Engineer: Which surface of the target does this minibinder cover? The target is a DUF5666 domain-containing protein from Alphaproteobacteria.

Target sequence: MKYIAIIVLSLIWSVPSFAQHSHGSQKGPNGGQMEDVAGVEAELVTSGSTIMINVFDESKKPVSTKGFTGAALIAMGAGRETVTLAPSGENALKGEAKAPIAAGATITLTIKTADGKSGQAKFKK

Starting binder: SDEEILRLFLRAMQLIIETPSPRAKAYQRFLSDPERYGGNLSAAGLRRVLESMIRQLERERAALRAREARAAQ

The two are predicted to dock like this:
Amino acid sequence: MKYIAIIVLSLIWSVPSFAQHSHGSQKGPNGGQMEDVAGVEAELVTSGSTIMINVFDESKKPVSTKGFTGAALIAMGAGRETVTLAPSGENALKGEAKAPIAAGATITLTIKTADGKSGQAKFKK
Amino acid sequence: SDEEILRLFLRAMQLIIETPSPRAKAYQRFLSDPERYGGNLSAAGLRRVLESMIRQLERERAALRAREARAAQ
Repeated sequence: MKYIAIIVLSLIWSVPSFAQHSHGSQKGPNGGQMEDVAGVEAELVTSGSTIMINVFDESKKPVSTKGFTGAALIAMGAGRETVTLAPSGENALKGEAKAPIAAGATITLTIKTADGKSGQAKFKK
Repeated sequence: SDEEILRLFLRAMQLIIETPSPRAKAYQRFLSDPERYGGNLSAAGLRRVLESMIRQLERERAALRAREARAAQ
């Protein structure tokens, strides 16, 4: 009986080991990488030099971005560019980089919601 | 190092977004195009500039919070 309890406890520790279920591995409604940030879910979609952040709640319902502010830091090797994001459409934030965003770039979103919650989320292109 | 500089960019960006101000807007323009506004800074020079920006932004945030606390009484 003691050995069975040890095995079960070991499996429990392995399964919940600090991996956040909401980052890196989840695809959003538009096929982009989805991350939790500032109490909302943010989906990154890039097209050429355009950065689009689509915002949803936990149930994948669109959340209004009215009154949100945000910026994205694009890091590619030693190159760094901060892109201001502005509300676009009903549930998105949008900005334009100076050049097309390369594969392998890291994009770090900083966002503040209309009710004042803020956070950062990291995306990998 | 590149990692340290990236961390400073992220911290500065966080403070700018959290506490808008004329100074924060000026710093945001610098972060968007450091070579245009800061010339050809060395890595050490850039680190020092970013650290100074962060200190100023933190002071402004503290001052704003203090004013808000007084106004709420």

Analyst: It covers a face of beta strands, rich in threonine and alanine, with an exposed leucine and some basic side chains. All structures and binding outcomes here are predictions, untested by experiment.

The binder's first helix lies across target residues including Ala71, Leu73, Arg80, Thr110 and Lys112, while its second meets Thr82 and Thr84. Each variant is compared with the parent sequence, the best design up to that point.

Engineer: What does p.Ser32Ala do? This second-helix serine hydrogen-bonds to the backbone of target Thr82.

Analyst: Predicted binding is essentially unchanged, so Ser32 stays. Alanine loses the bond and only grazes target Thr82 and Lys98, and binder Met13 leaves target Thr110. The bond seems dispensable in this background.

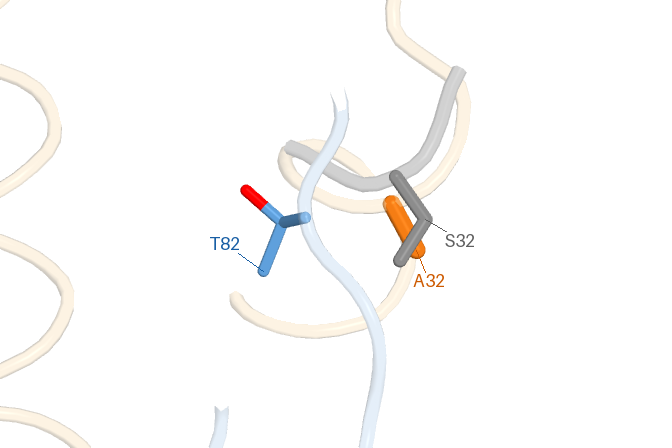
The p.Ser32Ala change beside target Thr82, with the old side chain gray, the new one orange and the target blue. Here and below, any dashes link polar atoms that lie close in one sampled model; the discussion ignores those that don't recur across predictions.

Engineer: And p.Phe9Asn, in the first helix, where the ring rests against target Leu73 and Arg80?

Analyst: The calculation favors it, and it becomes the parent sequence. Asn9 keeps the Leu73 contact but gives up Arg80, and binder Met13 loses target Thr110. These contacts don't explain the gain.

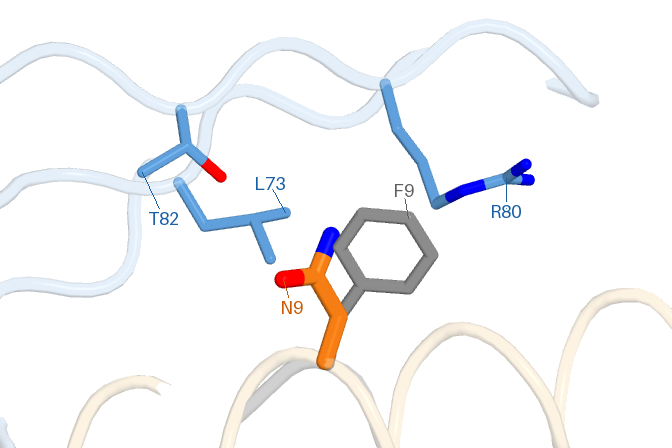
The p.Phe9Asn change with target Leu73, Arg80 and Thr82.

Engineer: Binder Leu10 touches target Leu73 and Thr108, and its backbone hydrogen-bonds to Gln120. How does p.Leu10Ile fare?

Analyst: Predicted binding is greatly reduced, and the binder cannot be placed reliably. Isoleucine is just as nonpolar but branches nearer the backbone, which may suit both the helix and this patch less well.

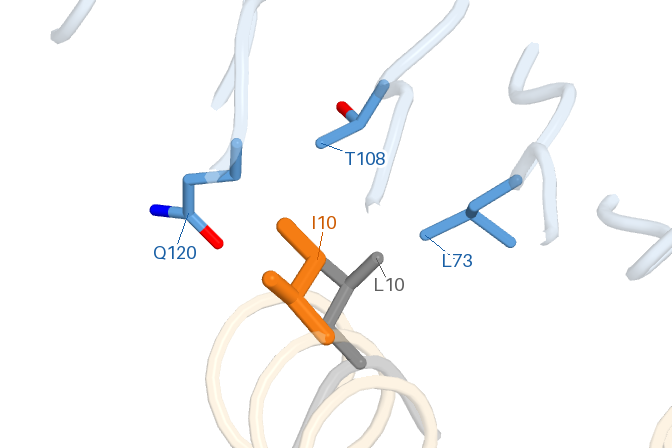
The p.Leu10Ile change with target Leu73, Thr108 and Gln120.

Engineer: Suppose p.Leu10Ile comes with p.Asn9Phe, so both neighbors on target Leu73 change.

Analyst: The calculation strongly disfavors the pair, and no dependable complex emerges. Restoring phenylalanine fails to rescue isoleucine, which suggests that leucine's shape matters beside either neighbor.

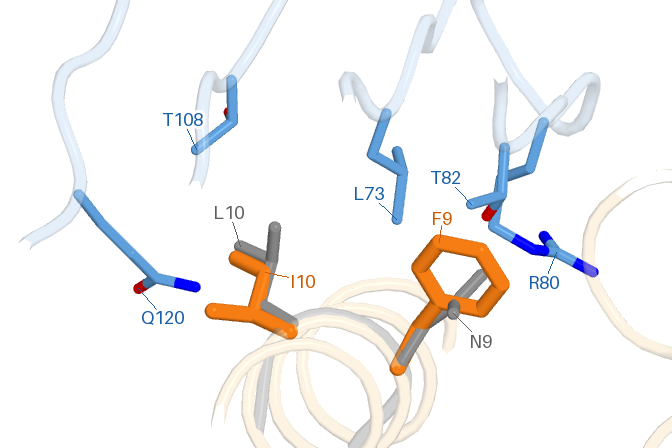
The p.Leu10Ile and p.Asn9Phe changes, laid onto the parent's pose, with target Leu73, Arg80, Thr82, Thr108 and Gln120.

Engineer: What about p.Ala26Pro? That second-helix alanine has no steady contact with the target.

Analyst: Predicted binding drops sharply, leaving the binder's position uncertain. Proline lacks the backbone amide hydrogen that a helix uses, so it probably distorts the fold supporting the interface.

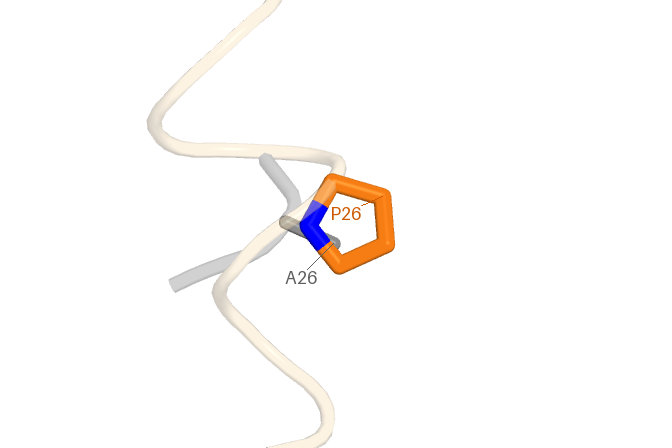
The p.Ala26Pro change, laid onto the parent's pose, with no target residue close enough to draw.

Engineer: Take p.Leu10Gln with p.Glu18Gln. The leucine lies against target Leu73 and Thr108, while the first-helix glutamate hydrogen-bonds to target Ser118 and, through its backbone, Lys112.

Analyst: Together they are heavily disfavored by the calculation, with no trustworthy arrangement. One puts a polar amide at a nonpolar contact, and the other removes a negative charge near a lysine. Either or both could be responsible.

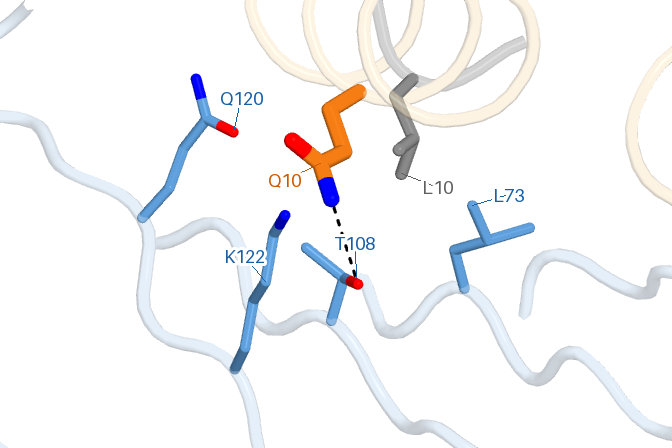
The p.Leu10Gln change with target Leu73, Thr108, Gln120 and Lys122.

Engineer: How does p.Ser32Ala behave with Asn9 in the parent sequence? The serine still bonds to the backbone of target Thr82.

Analyst: Here predicted binding is reduced. Alanine again only brushes target Thr82 and Lys98. The hydrogen bond may matter more without binder Phe9, so a neutral change need not stay neutral in another background.

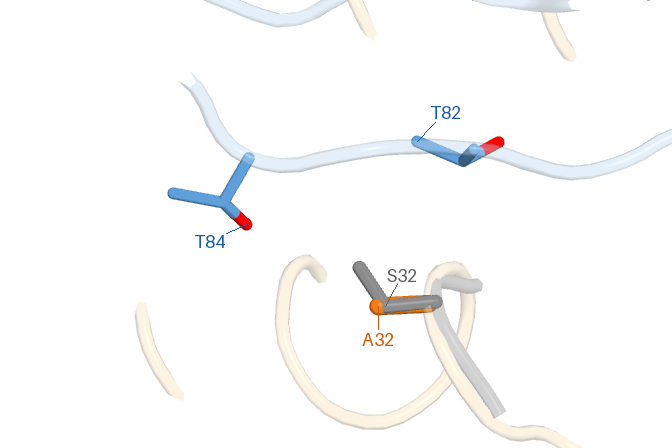
The p.Ser32Ala change with target Thr82 and Thr84.

Engineer: And p.Glu18Ser alone, at the position bonded to target Ser118 and Lys112?

Analyst: There is a large reduction in predicted binding, and the complex is too uncertain to describe. Serine can hydrogen-bond, but it probably lacks the reach, and it offers no charge to complement the lysine.

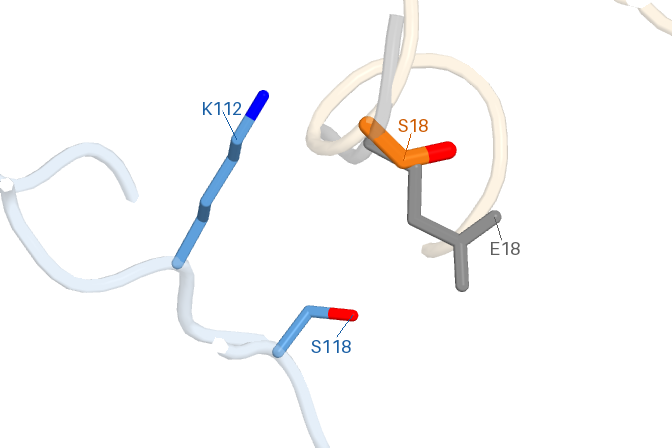
The p.Glu18Ser change, laid onto the parent's pose, with target Lys112 and Ser118.

Engineer: Consider p.Asn9Phe with p.Met13Gln. The asparagine touches target Leu73, and the methionine, a helical turn along, touches Ala71, Ala72, Leu73 and Thr82.

Analyst: Predicted binding is improved, and both changes enter the parent sequence. Phe9 meets target Leu73 and Arg80 again, while Gln13 settles against Ala71 and Thr110. The backbone of binder Leu31 gains a hydrogen bond to target Thr82, and binder Gln28 loses its bond to target Thr84.

This variant differs from the starting binder only at position 13, so glutamine accounts for the gain over that design. Its slim, polar side chain plausibly suits the threonine-rich surroundings. Whether Phe9 outperforms Asn9 alongside it remains unknown.

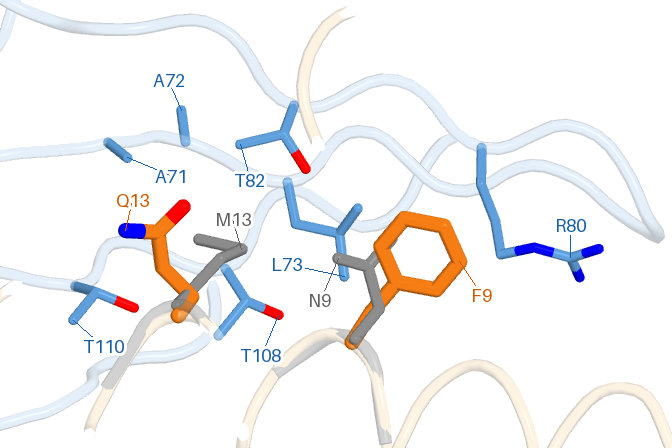
The p.Met13Gln and p.Asn9Phe changes with target residues including Ala71, Leu73, Arg80, Thr82 and Thr110.

Engineer: What of p.Pro20Asn with p.Leu46Tyr? The loop proline just skims target Lys112, and the third-helix leucine lightly touches Arg80.

Analyst: That variant is strongly disfavored by the calculation and has no reliable placement. Proline may stiffen the loop and leucine may help the helices fit together, but their effects cannot be separated.

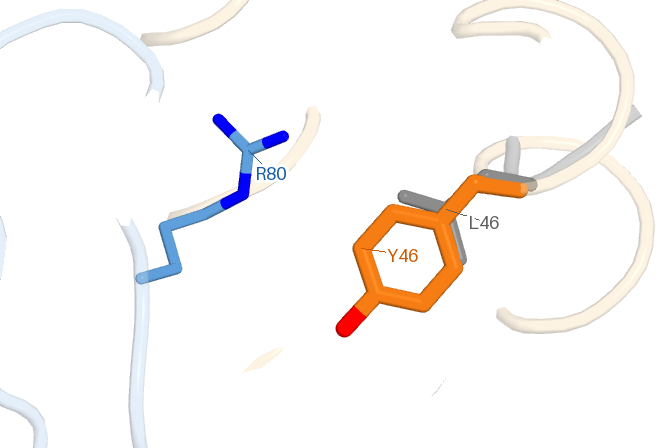
The p.Leu46Tyr change, laid onto the parent's pose, with target Arg80.

Engineer: In the first helix, Leu6 rests on target Leu73 and Ala75. What happens with p.Leu6Asp?

Analyst: It improves predicted binding and is carried forward. Asp6 forms a salt bridge with target Arg80, while binder Asp2 gains contact with target Gly77 and a hydrogen bond to the backbone of Ala78. Pairing opposite charges probably helps seat this end of the helix against the target's loop.

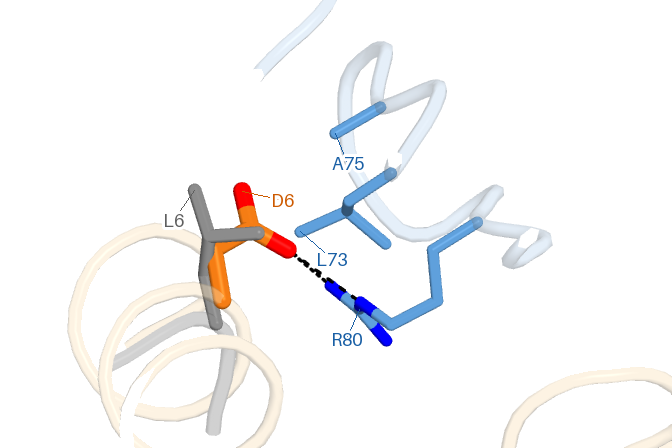
The p.Leu6Asp change with target Leu73, Ala75 and Arg80.

Engineer: Next door, binder Ile5 leans on target Arg80. Does p.Ile5Thr matter?

Analyst: Predicted binding is about the same, and Ile5 is retained. Threonine keeps the contact, perhaps because it branches similarly, although binder Asp2 loses the salt bridge it makes with Arg80 in the parent sequence.

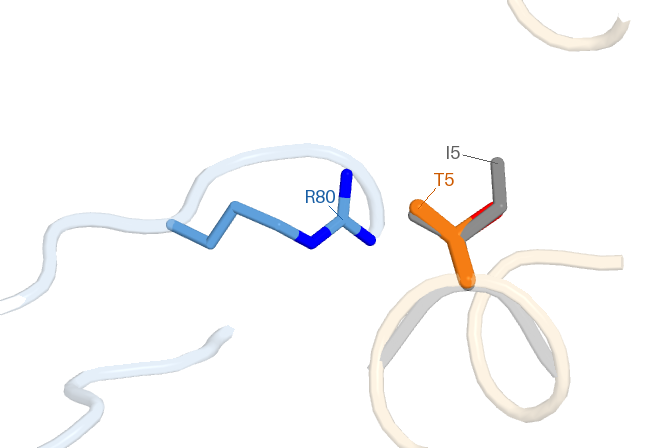
The p.Ile5Thr change with target Arg80.

Engineer: And p.Leu31Phe? This second-helix leucine hydrogen-bonds through its backbone to target Thr82.

Analyst: The calculation disfavors it by a wide margin. Phe31 scarcely reaches Thr82, and binder Asp2 loses target Gly77 and Ala78. New contacts from binder Gln13, Ile17 and Glu18 don't compensate. The ring may shift the helix, which is how a side chain could break bonds made by the backbone.

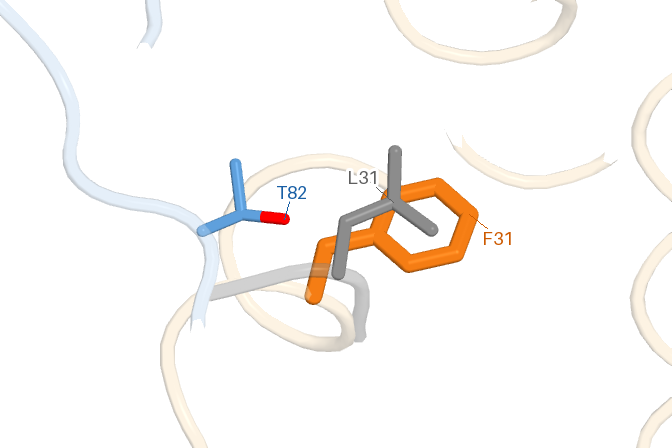
The p.Leu31Phe change with target Thr82.

Engineer: Ile17, in the first helix, covers target Thr69, Thr110, Ile111 and Lys112, and its backbone bonds to that lysine. What does p.Ile17Phe give?

Analyst: Little difference in predicted binding, so Ile17 stays. Phenylalanine keeps Thr69, Thr110 and the backbone bond, trading the other contacts for target Gly70 and Ala71. Those small residues apparently leave room for a ring.

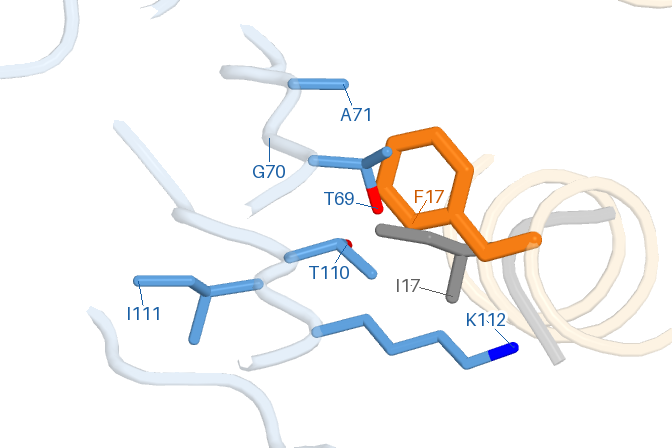
The p.Ile17Phe change with target Thr69, Gly70, Ala71, Thr110, Ile111 and Lys112.

Engineer: How about p.Gln13Tyr, where glutamine meets target Ala71 and Thr110?

Analyst: Predicted binding is much reduced. Tyrosine keeps Ala71 but exchanges Thr110 for Thr82. Binder Asp2 loses its salt bridge to target Arg80, binder Gln28 leaves target Thr84, and binder Leu31 loses its bond to the Thr82 backbone. Such scattered losses suggest that the ring displaces the binder.

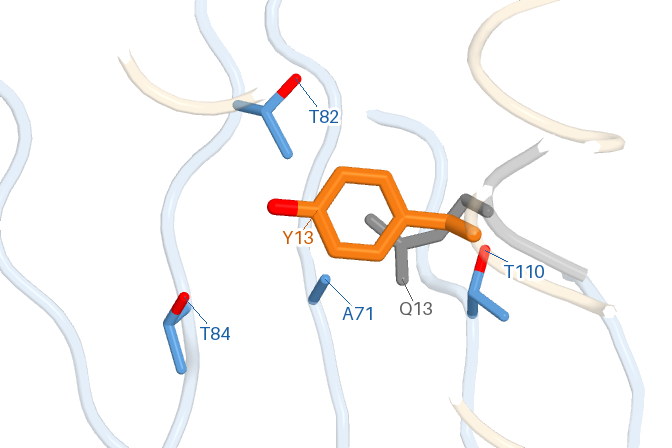
The p.Gln13Tyr change with target Ala71, Thr82, Thr84 and Thr110.

Engineer: Binder Asp6 has its salt bridge to target Arg80. What follows from p.Asp6Phe?

Analyst: A steep fall in predicted binding, with no credible docking arrangement. Phenylalanine cannot pair with the arginine's charge as aspartate does, and it may be too bulky here.

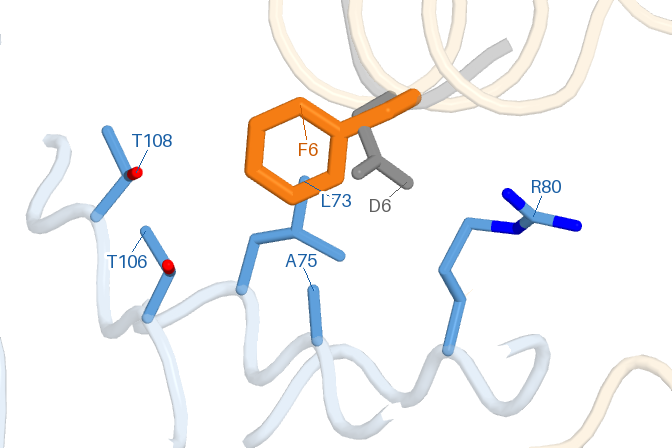
The p.Asp6Phe change with target Leu73, Ala75, Arg80, Thr106 and Thr108.

Engineer: And p.Asp6Tyr, replacing the same partner of target Arg80?

Analyst: It too is strongly disfavored by the calculation. Tyrosine touches target Leu73 and Ala75 and hydrogen-bonds to Thr108, but the salt bridge is gone. Binder Asp2 loses its Gly77 contact and Ala78 bond in the target's loop, and binder Ile17 gains target Gly70 but loses its bond to Lys112. The charge pair seems worth more than the added packing.

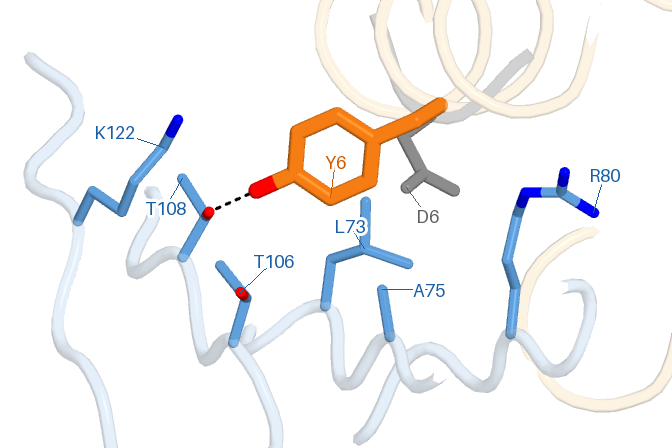
The p.Asp6Tyr change with target residues including Leu73, Ala75, Arg80 and Thr108.

Engineer: What does p.Gln13Phe do to glutamine's contact with target Ala71 and Thr110?

Analyst: It greatly reduces predicted binding. Like tyrosine, phenylalanine touches Ala71 and Thr82. Binder Ile17 gains target Gly70 but loses Thr69 and Ile111, and binder Gln28 leaves target Thr84. Since both aromatics fare poorly, ring bulk is a likelier cause than tyrosine's hydroxyl.

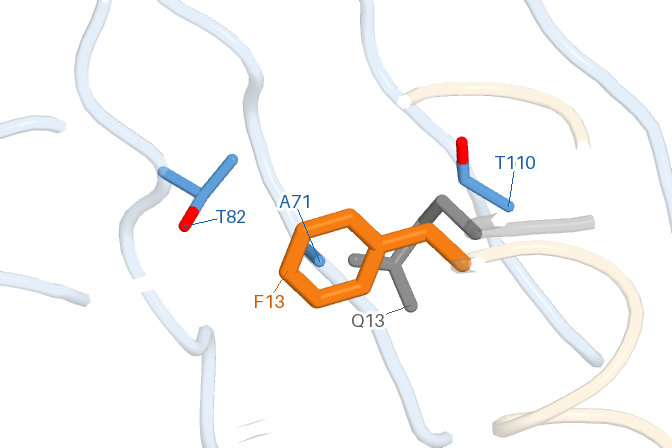
The p.Gln13Phe change with target Ala71, Thr82 and Thr110.

Engineer: Which design comes out best overall?

Analyst: The starting binder with p.Leu6Asp and p.Met13Gln. Its predicted binding is greatly improved over the start, and its interface is modelled with confidence.

Final binder: SDEEIDRLFLRAQQLIIETPSPRAKAYQRFLSDPERYGGNLSAAGLRRVLESMIRQLERERAALRAREARAAQ

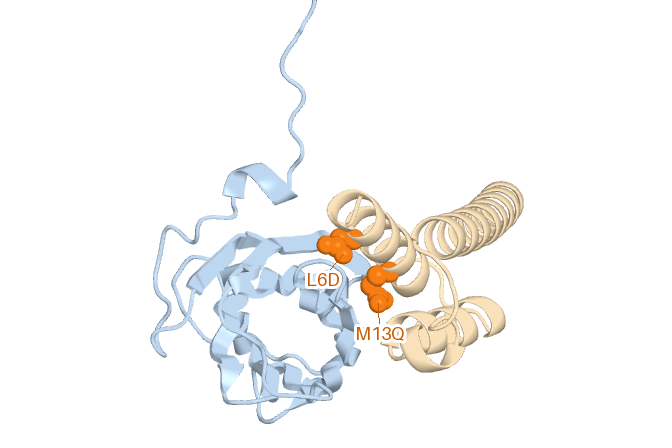
The whole final complex, with the target pale blue, the binder pale orange and the side chains from p.Leu6Asp and p.Met13Gln as orange spheres.

Engineer: So what does this target want from a binder?

Analyst: The predictions favor a first helix that starts acidic, with Asp2 and Asp6 pairing with target Arg80. Binder Phe9 and Leu10 then cover target Leu73. Position 9 can also take asparagine, at least alongside Met13, whereas position 10 prefers leucine even to isoleucine. Further along, they favor a slim, polar Gln13 against target Ala71 and Thr110, a nonpolar residue at 17, and the long, acidic Glu18 near target Ser118 and Lys112. In the second helix, Leu31 and Ser32 maintain hydrogen bonds with target Thr82.

Binder position 5 tolerates threonine and position 17 phenylalanine. The predictions argue against aromatic rings at 6, 13 and 31, a short serine at 18, and proline within the second helix, even at a position that makes no steady contact with the target.